# Side-chain replacements in a nanobody against a TetR-type protein

The target is an HTH tetR-type domain-containing protein from Paenibacillaceae.

Target sequence: MNQPPKRSPGRPRKLDADDPQTELIIMRAASAAFMQYGYEKVSLIHIAEQCKVTKATLYYYFDNKANLFARSVIRMFNNVAGHVGRYLTMDLPLKDRLTAMAKVQMGNQFGEFETLMKEASSHLTALQINEIREAEKAIHHIMADTFQTEINRGTLKPSLHPMVLSLAFASMVMLGTREMLLELYSGDLDGAAEAVVELFWTGAGKKL

Starting nanobody, numbered sequentially along the chain: EVQLVESGGGLVQAGGSLRLSCVASGIISSDRPLAWYRQPPGNERDWVATIYKSATFYADSVKGRFTVSRDNAKNTLYLQMNSLEPEDTATYYCWDFGDAIWGQGTLVTVSS

Backbone model:
Amino acid sequence: MNQPPKRSPGRPRKLDADDPQTELIIMRAASAAFMQYGYEKVSLIHIAEQCKVTKATLYYYFDNKANLFARSVIRMFNNVAGHVGRYLTMDLPLKDRLTAMAKVQMGNQFGEFETLMKEASSHLTALQINEIREAEKAIHHIMADTFQTEINRGTLKPSLHPMVLSLAFASMVMLGTREMLLELYSGDLDGAAEAVVELFWTGAGKKL
Amino acid sequence: EVQLVESGGGLVQAGGSLRLSCVASGIISSDRPLAWYRQPPGNERDWVATIYKSATFYADSVKGRFTVSRDNAKNTLYLQMNSLEPEDTATYYCWDFGDAIWGQGTLVTVSS
């Protein structure tokens, strides 16, 4: 009876090369770390340790820190796009869809992305910067097209550009990163999200 | 009024491939994001893929197996599905956020 081949120390055989879950686990951990600590403070070795993978496995998937950053951020924006689309396609009035979405977004806020991007940009190729920015833009176009539909239905004021509405909503949800807001609401981010949407709706919604 | 009509679904064995099509009755510009969603039996609709201009985005569960594309001359969105798994069984819908209307969808059943 043949024994399975002995694995190399610290590296699972075949699993790392063919396991899309390993790559995704690394990217999820990396995007969270970059958003929390900034580009410079994140190290590949610490990400590998956090994910319980070898340094060799991490280098196999990503080569370097800049590539890990770009791919993990693009994946993060892809997930935001899917999340946004899920809420905006619900069979509910727009205000209720926005409220449900804001409650989740305030708990997963990445409102410091422009600061992170400024810090990272000198390490990125022009192609990487473009891919990140296109992933970010897709989110806003999903939002803006939805707002245009609601303008056409008479739910939103027609005088406001849908892209401005998208950018304004995203900016208002960034209030979830403000310590003063968390203190005001005693950590009740759901209540804070409701207040943010009410403020947005006062400006954007068509009065009945 | 724009309508979206999905086709190409069917029964396929695990590991197989299908190509879904979505034909729009109105003009769809490359500046508008188009998406595929799926609704597994007894579950909510989940996002599958988005195309915006030349950029494509995929849910983690389908990345590397599915490819979204569009043919603007035919006003058609495609989803090429390879290496299908039983968990891919769902009704597949295309979506245009600018018109916000679901079609009837096309059923994909992946047998083990």

Nothing here was measured: all structures and effects on binding are computed predictions.

## 1. D31N, F57I and F97Y

In our computational screen, D31N, F57I and F97Y together are predicted to weaken binding relative to the starting design, our first reference. In that design, the binder's D31 (CDR1) only grazes target H141, while F57 (CDR2) rests against target N78, A135 and A138. F97 (CDR3) lies against target G85 and I142, and its backbone hydrogen-bonds to target T149.

The variant has no reliable docked position. Losing one ring or adding a hydroxyl to the other could disturb the packing, but the effects cannot be separated.

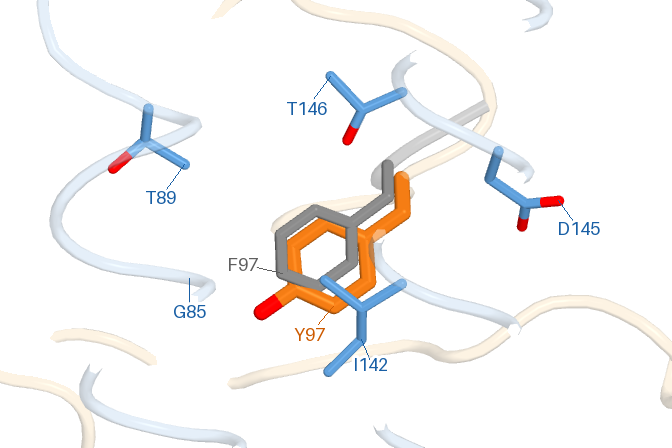
F97Y overlaid on the reference pose near target G85, T89 and I142, with the old side chain gray, the new one orange and target residues blue. The close-ups each come from a single predicted structure, whose polar contacts are dashed; the text follows the consensus of the predictions, so the two can differ.

## 2. F97M

For the binder in complex with the target, F97M is a predicted affinity-reducing change. The model cannot place this variant with confidence. Methionine is hydrophobic but flexible, which suggests that the surface at target G85 and I142 favors a broad, rigid ring. Glycine has no side chain, so a flat ring can lie close to the helix there.

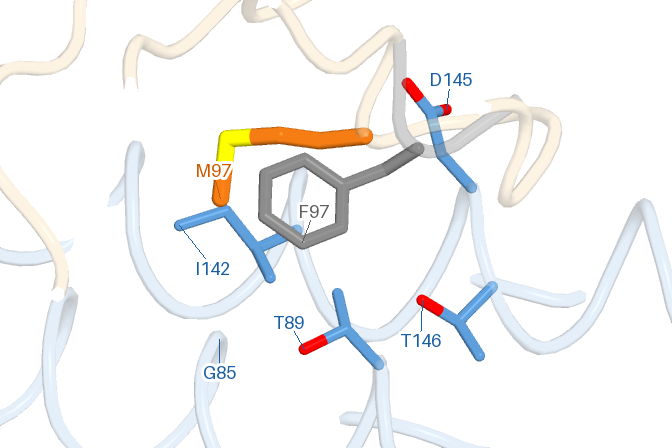
F97M overlaid on the reference pose near target G85, T89 and I142.

## 3. Y52F, F97I and D99S

The combination of Y52F, F97I and D99S seems to hurt predicted binding. In the reference, the binder's Y52 (CDR2) touches target A138 and hydrogen-bonds to H141, while D99 (CDR3) only brushes target T149 and R153. No dependable complex emerges. Removing the ring at 97 is a plausible cause, though the other replacements may contribute.

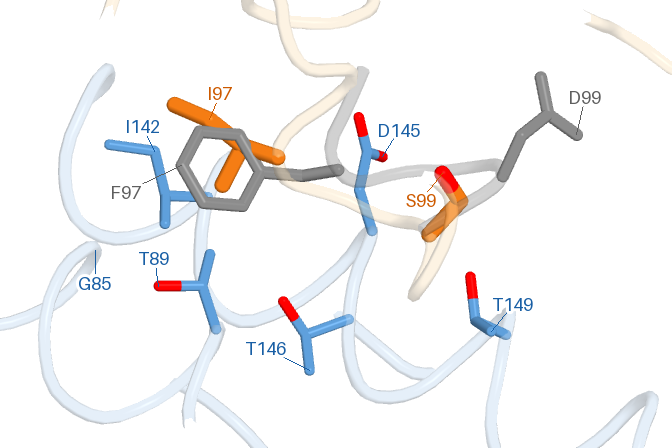
F97I and D99S overlaid on the reference pose near target G85, I142 and T149.

## 4. Y52F

In this binder, Y52F alone is predicted to reduce binding. Phenylalanine keeps the ring but lacks the hydroxyl, the likely partner of target H141, and the variant's placement becomes uncertain. That hydrogen bond appears useful in the starting design, which remains the reference.

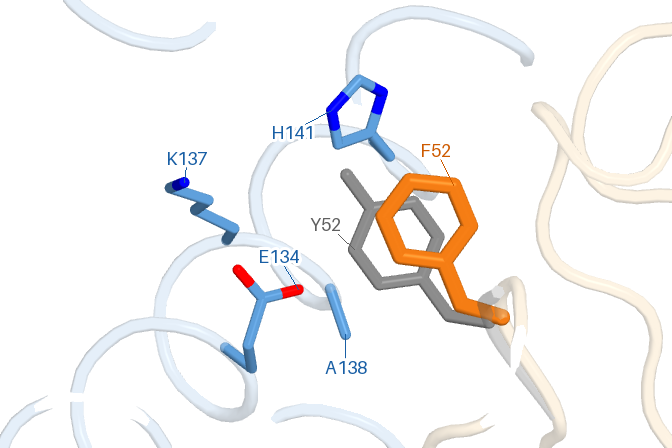
Y52F overlaid on the reference pose near target A138 and H141.

## 5. Y52F, Y58E and F97W

Here Y52F, Y58E and F97W together keep predicted binding about steady. The binder's F52 sits against target K137, A138 and H141 without the hydrogen bond. Position 58 (CDR2) goes from grazing target N78 to having no stable contact. W97 preserves the contacts of F97 and also reaches target T89, while framework Y37 gains a hydrogen bond to the backbone of target R86.

The hydroxyl at 52 is thus dispensable in this setting. The larger ring at 97 may compensate, but it is not tested alone. The reference is unchanged.

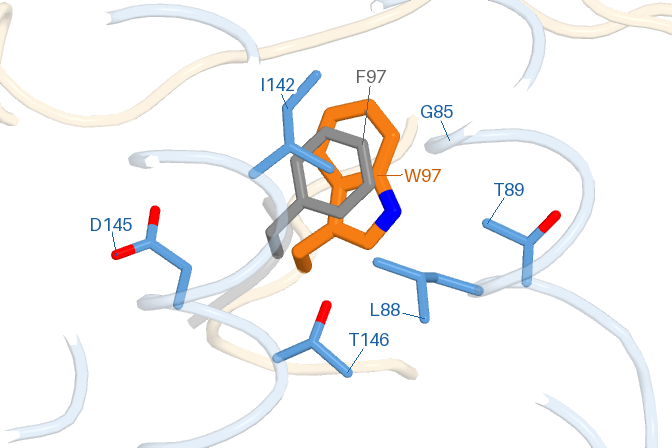
F97W beside target G85, T89 and I142.

## 6. P33S, G98R and A100G

In our screen, P33S, G98R and A100G together are predicted to strengthen binding greatly. The binder's P33 (CDR1) lay against target H141 and I142. Serine keeps the I142 contact and hydrogen-bonds to target D145 through its side chain and its backbone, where proline has no NH to offer.

In CDR3, R98 retains the backbone hydrogen bond that glycine made to target T149, and adds packing against D145 and Q148 and a salt bridge to D145. G100 makes a backbone hydrogen bond to target R153, which alanine scarcely touched. Elsewhere, the binder's Y37 reaches target T89 and Y52 leaves A138.

Supplying the acidic D145 with donors and a positive charge probably explains much of the gain, although no single replacement can be credited. This variant becomes the reference.

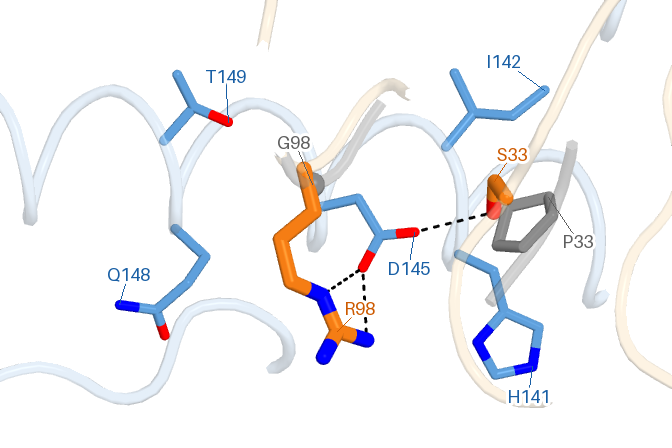
P33S and G98R around target I142, D145, Q148 and T149.

## 7. R32H

In the modelled complex, R32H is an affinity-enhancing change. Arginine and histidine at this CDR1 position both make only glancing contact with target D145, so the contacts do not explain the improvement. H32 is carried forward in the new reference.

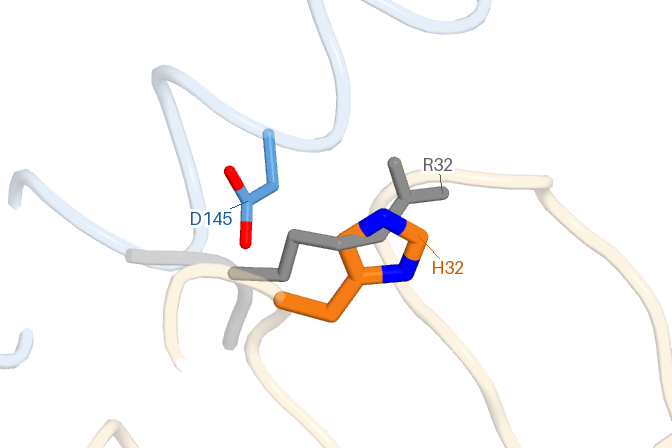
R32H near target D145.

## 8. S33I

S33I seems to hurt predicted binding badly. Isoleucine lies against target H141 and I142, much as proline did, but serine's hydrogen bonds to D145 are gone. The binder's R98 also loses target Q148, and D99 loses a backbone hydrogen bond to R153. Extra hydrophobic contact appears a poor exchange for a small polar residue that satisfies D145.

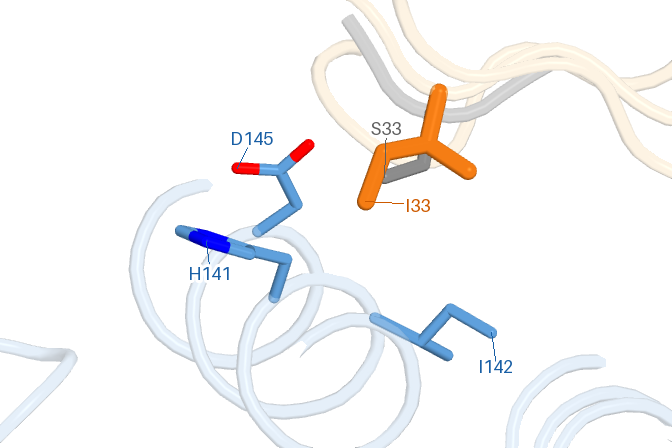
S33I beside target H141, I142 and D145.

## 9. F57G

In this binder, F57G is predicted to reduce binding sharply. Glycine removes the ring that rested on target N78 and A138, and no trustworthy binding position remains. The ring probably fills space between the target's helices, and glycine may also loosen CDR2.

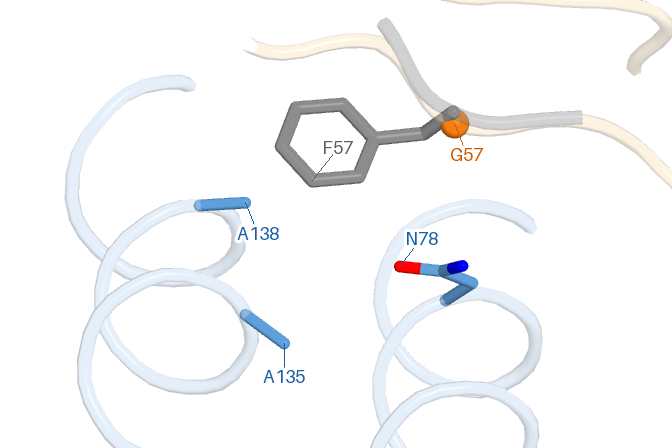
F57G overlaid on the reference pose near target N78, A135 and A138.

## 10. S33P, D99N and G100A

Here S33P, D99N and G100A together lower predicted binding substantially. P33 returns to target H141 and I142 and gives up the hydrogen bonds to D145. Position 99 loses its backbone hydrogen bonds to target T149 and R153, and A100 leans on T149 instead of bonding to R153. Added packing by the binder's H32, Y52 and F57 does not make up the difference.

R98 is still present, so it apparently cannot sustain the earlier gain without the surrounding hydrogen bonds.

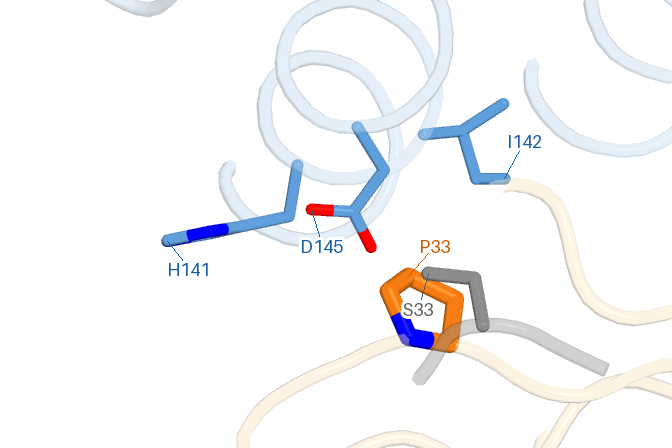
S33P beside target H141, I142 and D145.

## 11. F57S

In our screen, F57S is predicted to weaken binding severely. As with glycine, the model finds no convincing complex. Serine is less flexible than glycine yet fares similarly, which points to the lost ring against target N78 and A138 as the likelier cause.

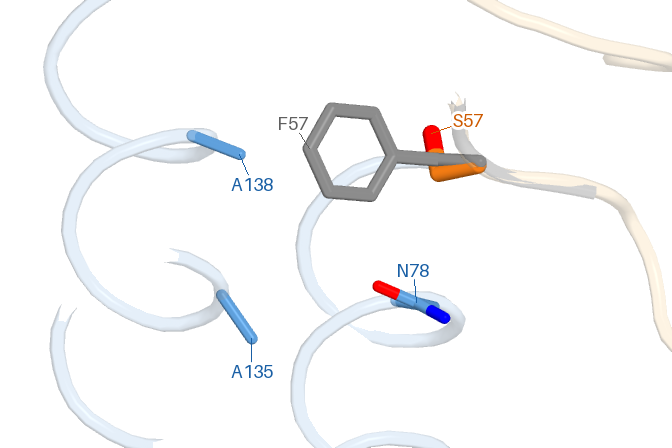
F57S overlaid on the reference pose near target N78, A135 and A138.

## 12. F97M

For the current reference, F97M is predicted to be a strongly affinity-reducing change. The binder's F97 now covers target T89 as well as G85 and I142, and methionine again leaves the docking uncertain. The added polar contacts nearby do not seem to relieve the need for a ring.

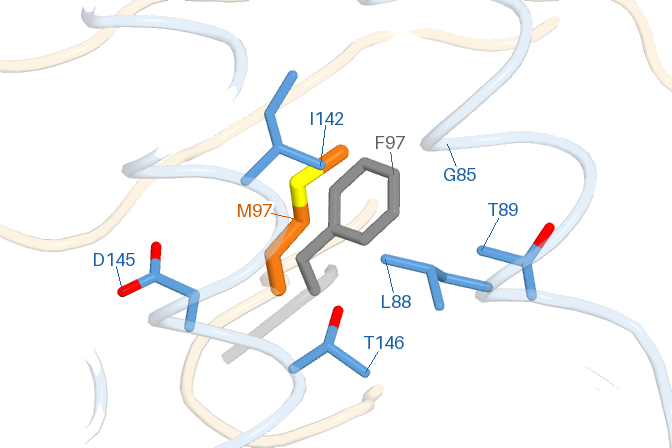
F97M near target G85, T89 and I142.

## 13. F57L, R98T and G100H

The set F57L, R98T and G100H seems to hurt predicted binding considerably, and yields no reliable placement. Leucine removes the ring beside target N78 and A138, threonine cannot form the salt bridge to D145, and histidine adds bulk where glycine approached R153. Any of these could be responsible.

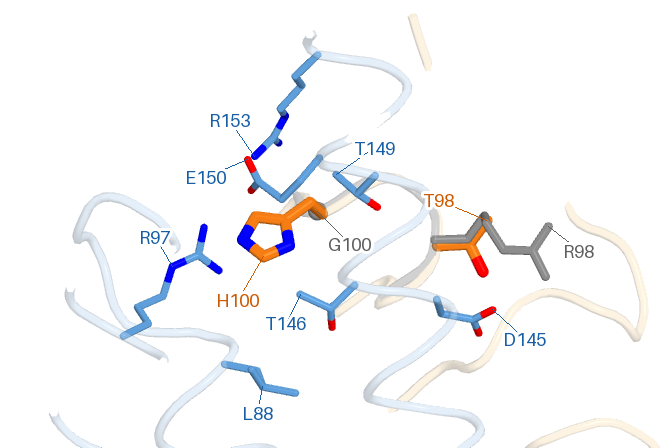
R98T and G100H overlaid on the reference pose near target D145, T149 and R153.

## 14. F97L, R98E and G100Q

In this binder, F97L, R98E and G100Q together are predicted to reduce binding greatly. Again the variant cannot be docked with confidence. Glutamate would bring a negative charge toward target D145, leucine removes the ring over G85, and glutamine may crowd R153. Their separate costs are unknown.

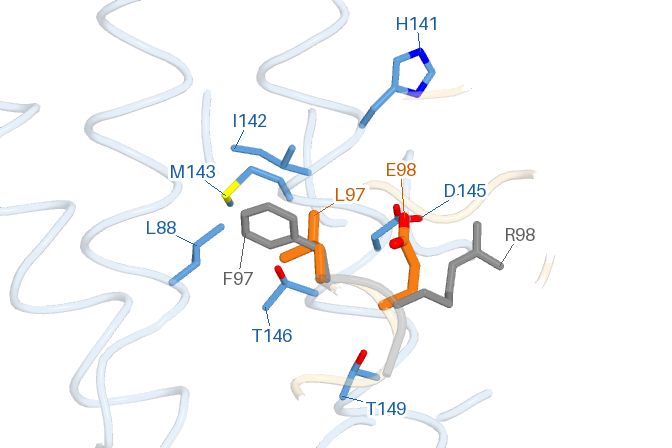
F97L and R98E overlaid on the reference pose near target I142, D145 and T149.

## 15. A55T

Here A55T raises predicted binding markedly. Alanine at this CDR2 position had no lasting contact, whereas threonine reaches target A138. Its neighbors in the binder also engage: T50 meets target I142, Y52 regains A138, and F57 reaches F77. A modest increase in size seems to seat the whole loop more snugly. This variant becomes the reference.

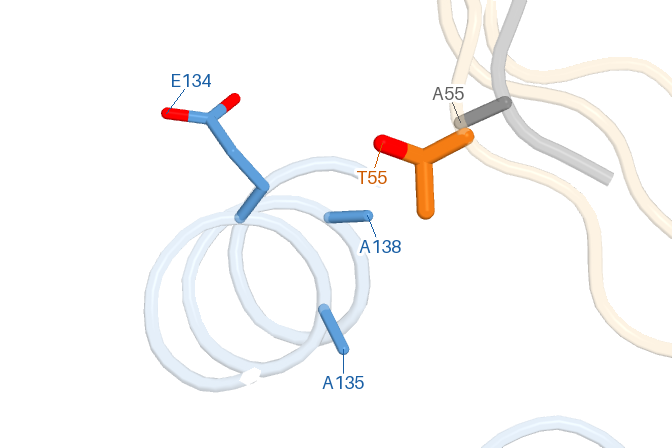
A55T beside target E134, A135 and A138.

## 16. T55R

In our screen, T55R is predicted to weaken binding. Arginine leaves target A138 to lie along E134 and form a salt bridge with E131, and the binder's framework D46 pairs with target R86. However, the binder's T50 loses I142, and F57 loses F77 and A135. Exposed salt bridges often contribute little, and these apparently do not repay the lost packing.

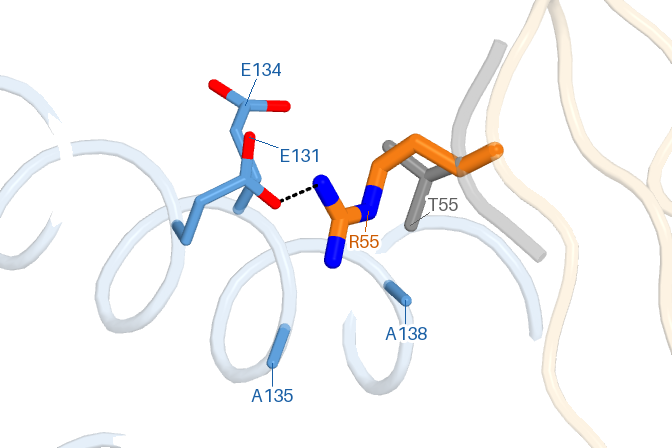
T55R near target E131, E134 and A138.

## 17. T50V

In the modelled complex, T50V is a roughly affinity-neutral change. Valine resembles threonine in shape and touches target I142 in the same way, suggesting that the hydroxyl matters little. The binder's D46 gains a salt bridge to target R86, while D60 loses contact with L24. The reference keeps T50.

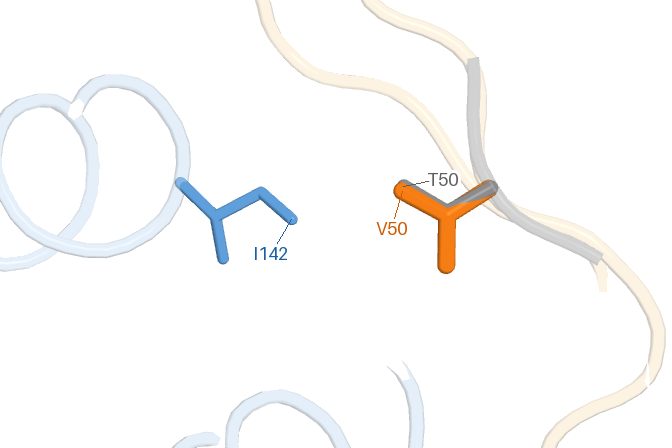
T50V beside target I142.

## What the predictions favor

The best design overall is variant 15, which carries R32H, P33S, A55T, G98R and A100G and is predicted to bind far better than the start.

Final sequence: EVQLVESGGGLVQAGGSLRLSCVASGIISSDHSLAWYRQPPGNERDWVATIYKSTTFYADSVKGRFTVSRDNAKNTLYLQMNSLEPEDTATYYCWDFRDGIWGQGTLVTVSS

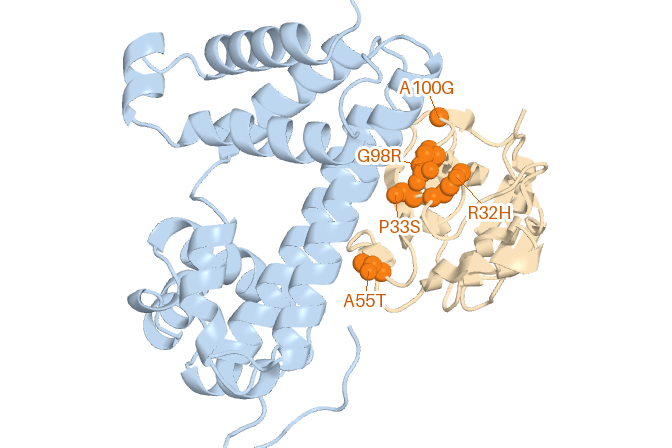
The final complex, with the target pale blue, the binder pale orange and the side chains that differ from the start shown as orange spheres.

The predictions favor aromatic rings at binder positions 57 and 97. F57 contacts target F77, N78, A81, A135, A138 and I139, while F97 covers G85, T89 and I142. Tryptophan at 97 is tolerated in one combination. Around F57, the model favors compact threonine at 55, threonine or valine at 50, and tyrosine at 52 to bond with target H141. Framework Y37, W47, W95, W102 and D60 also contact the target but are untested.

Target D145 appears to want polar partners: serine at binder position 33 and arginine at 98, the latter supported only in combination. Binder residues 97 to 100 offer backbone hydrogen bonds to target T149 and R153, with glycine at 100 in the best design. Histidine is preferred to arginine at 32, for unclear reasons.

The predictions argue against non-aromatic residues at 57 or 97, isoleucine or proline at 33, and a long charged side chain at 55 that trades close packing for a salt bridge.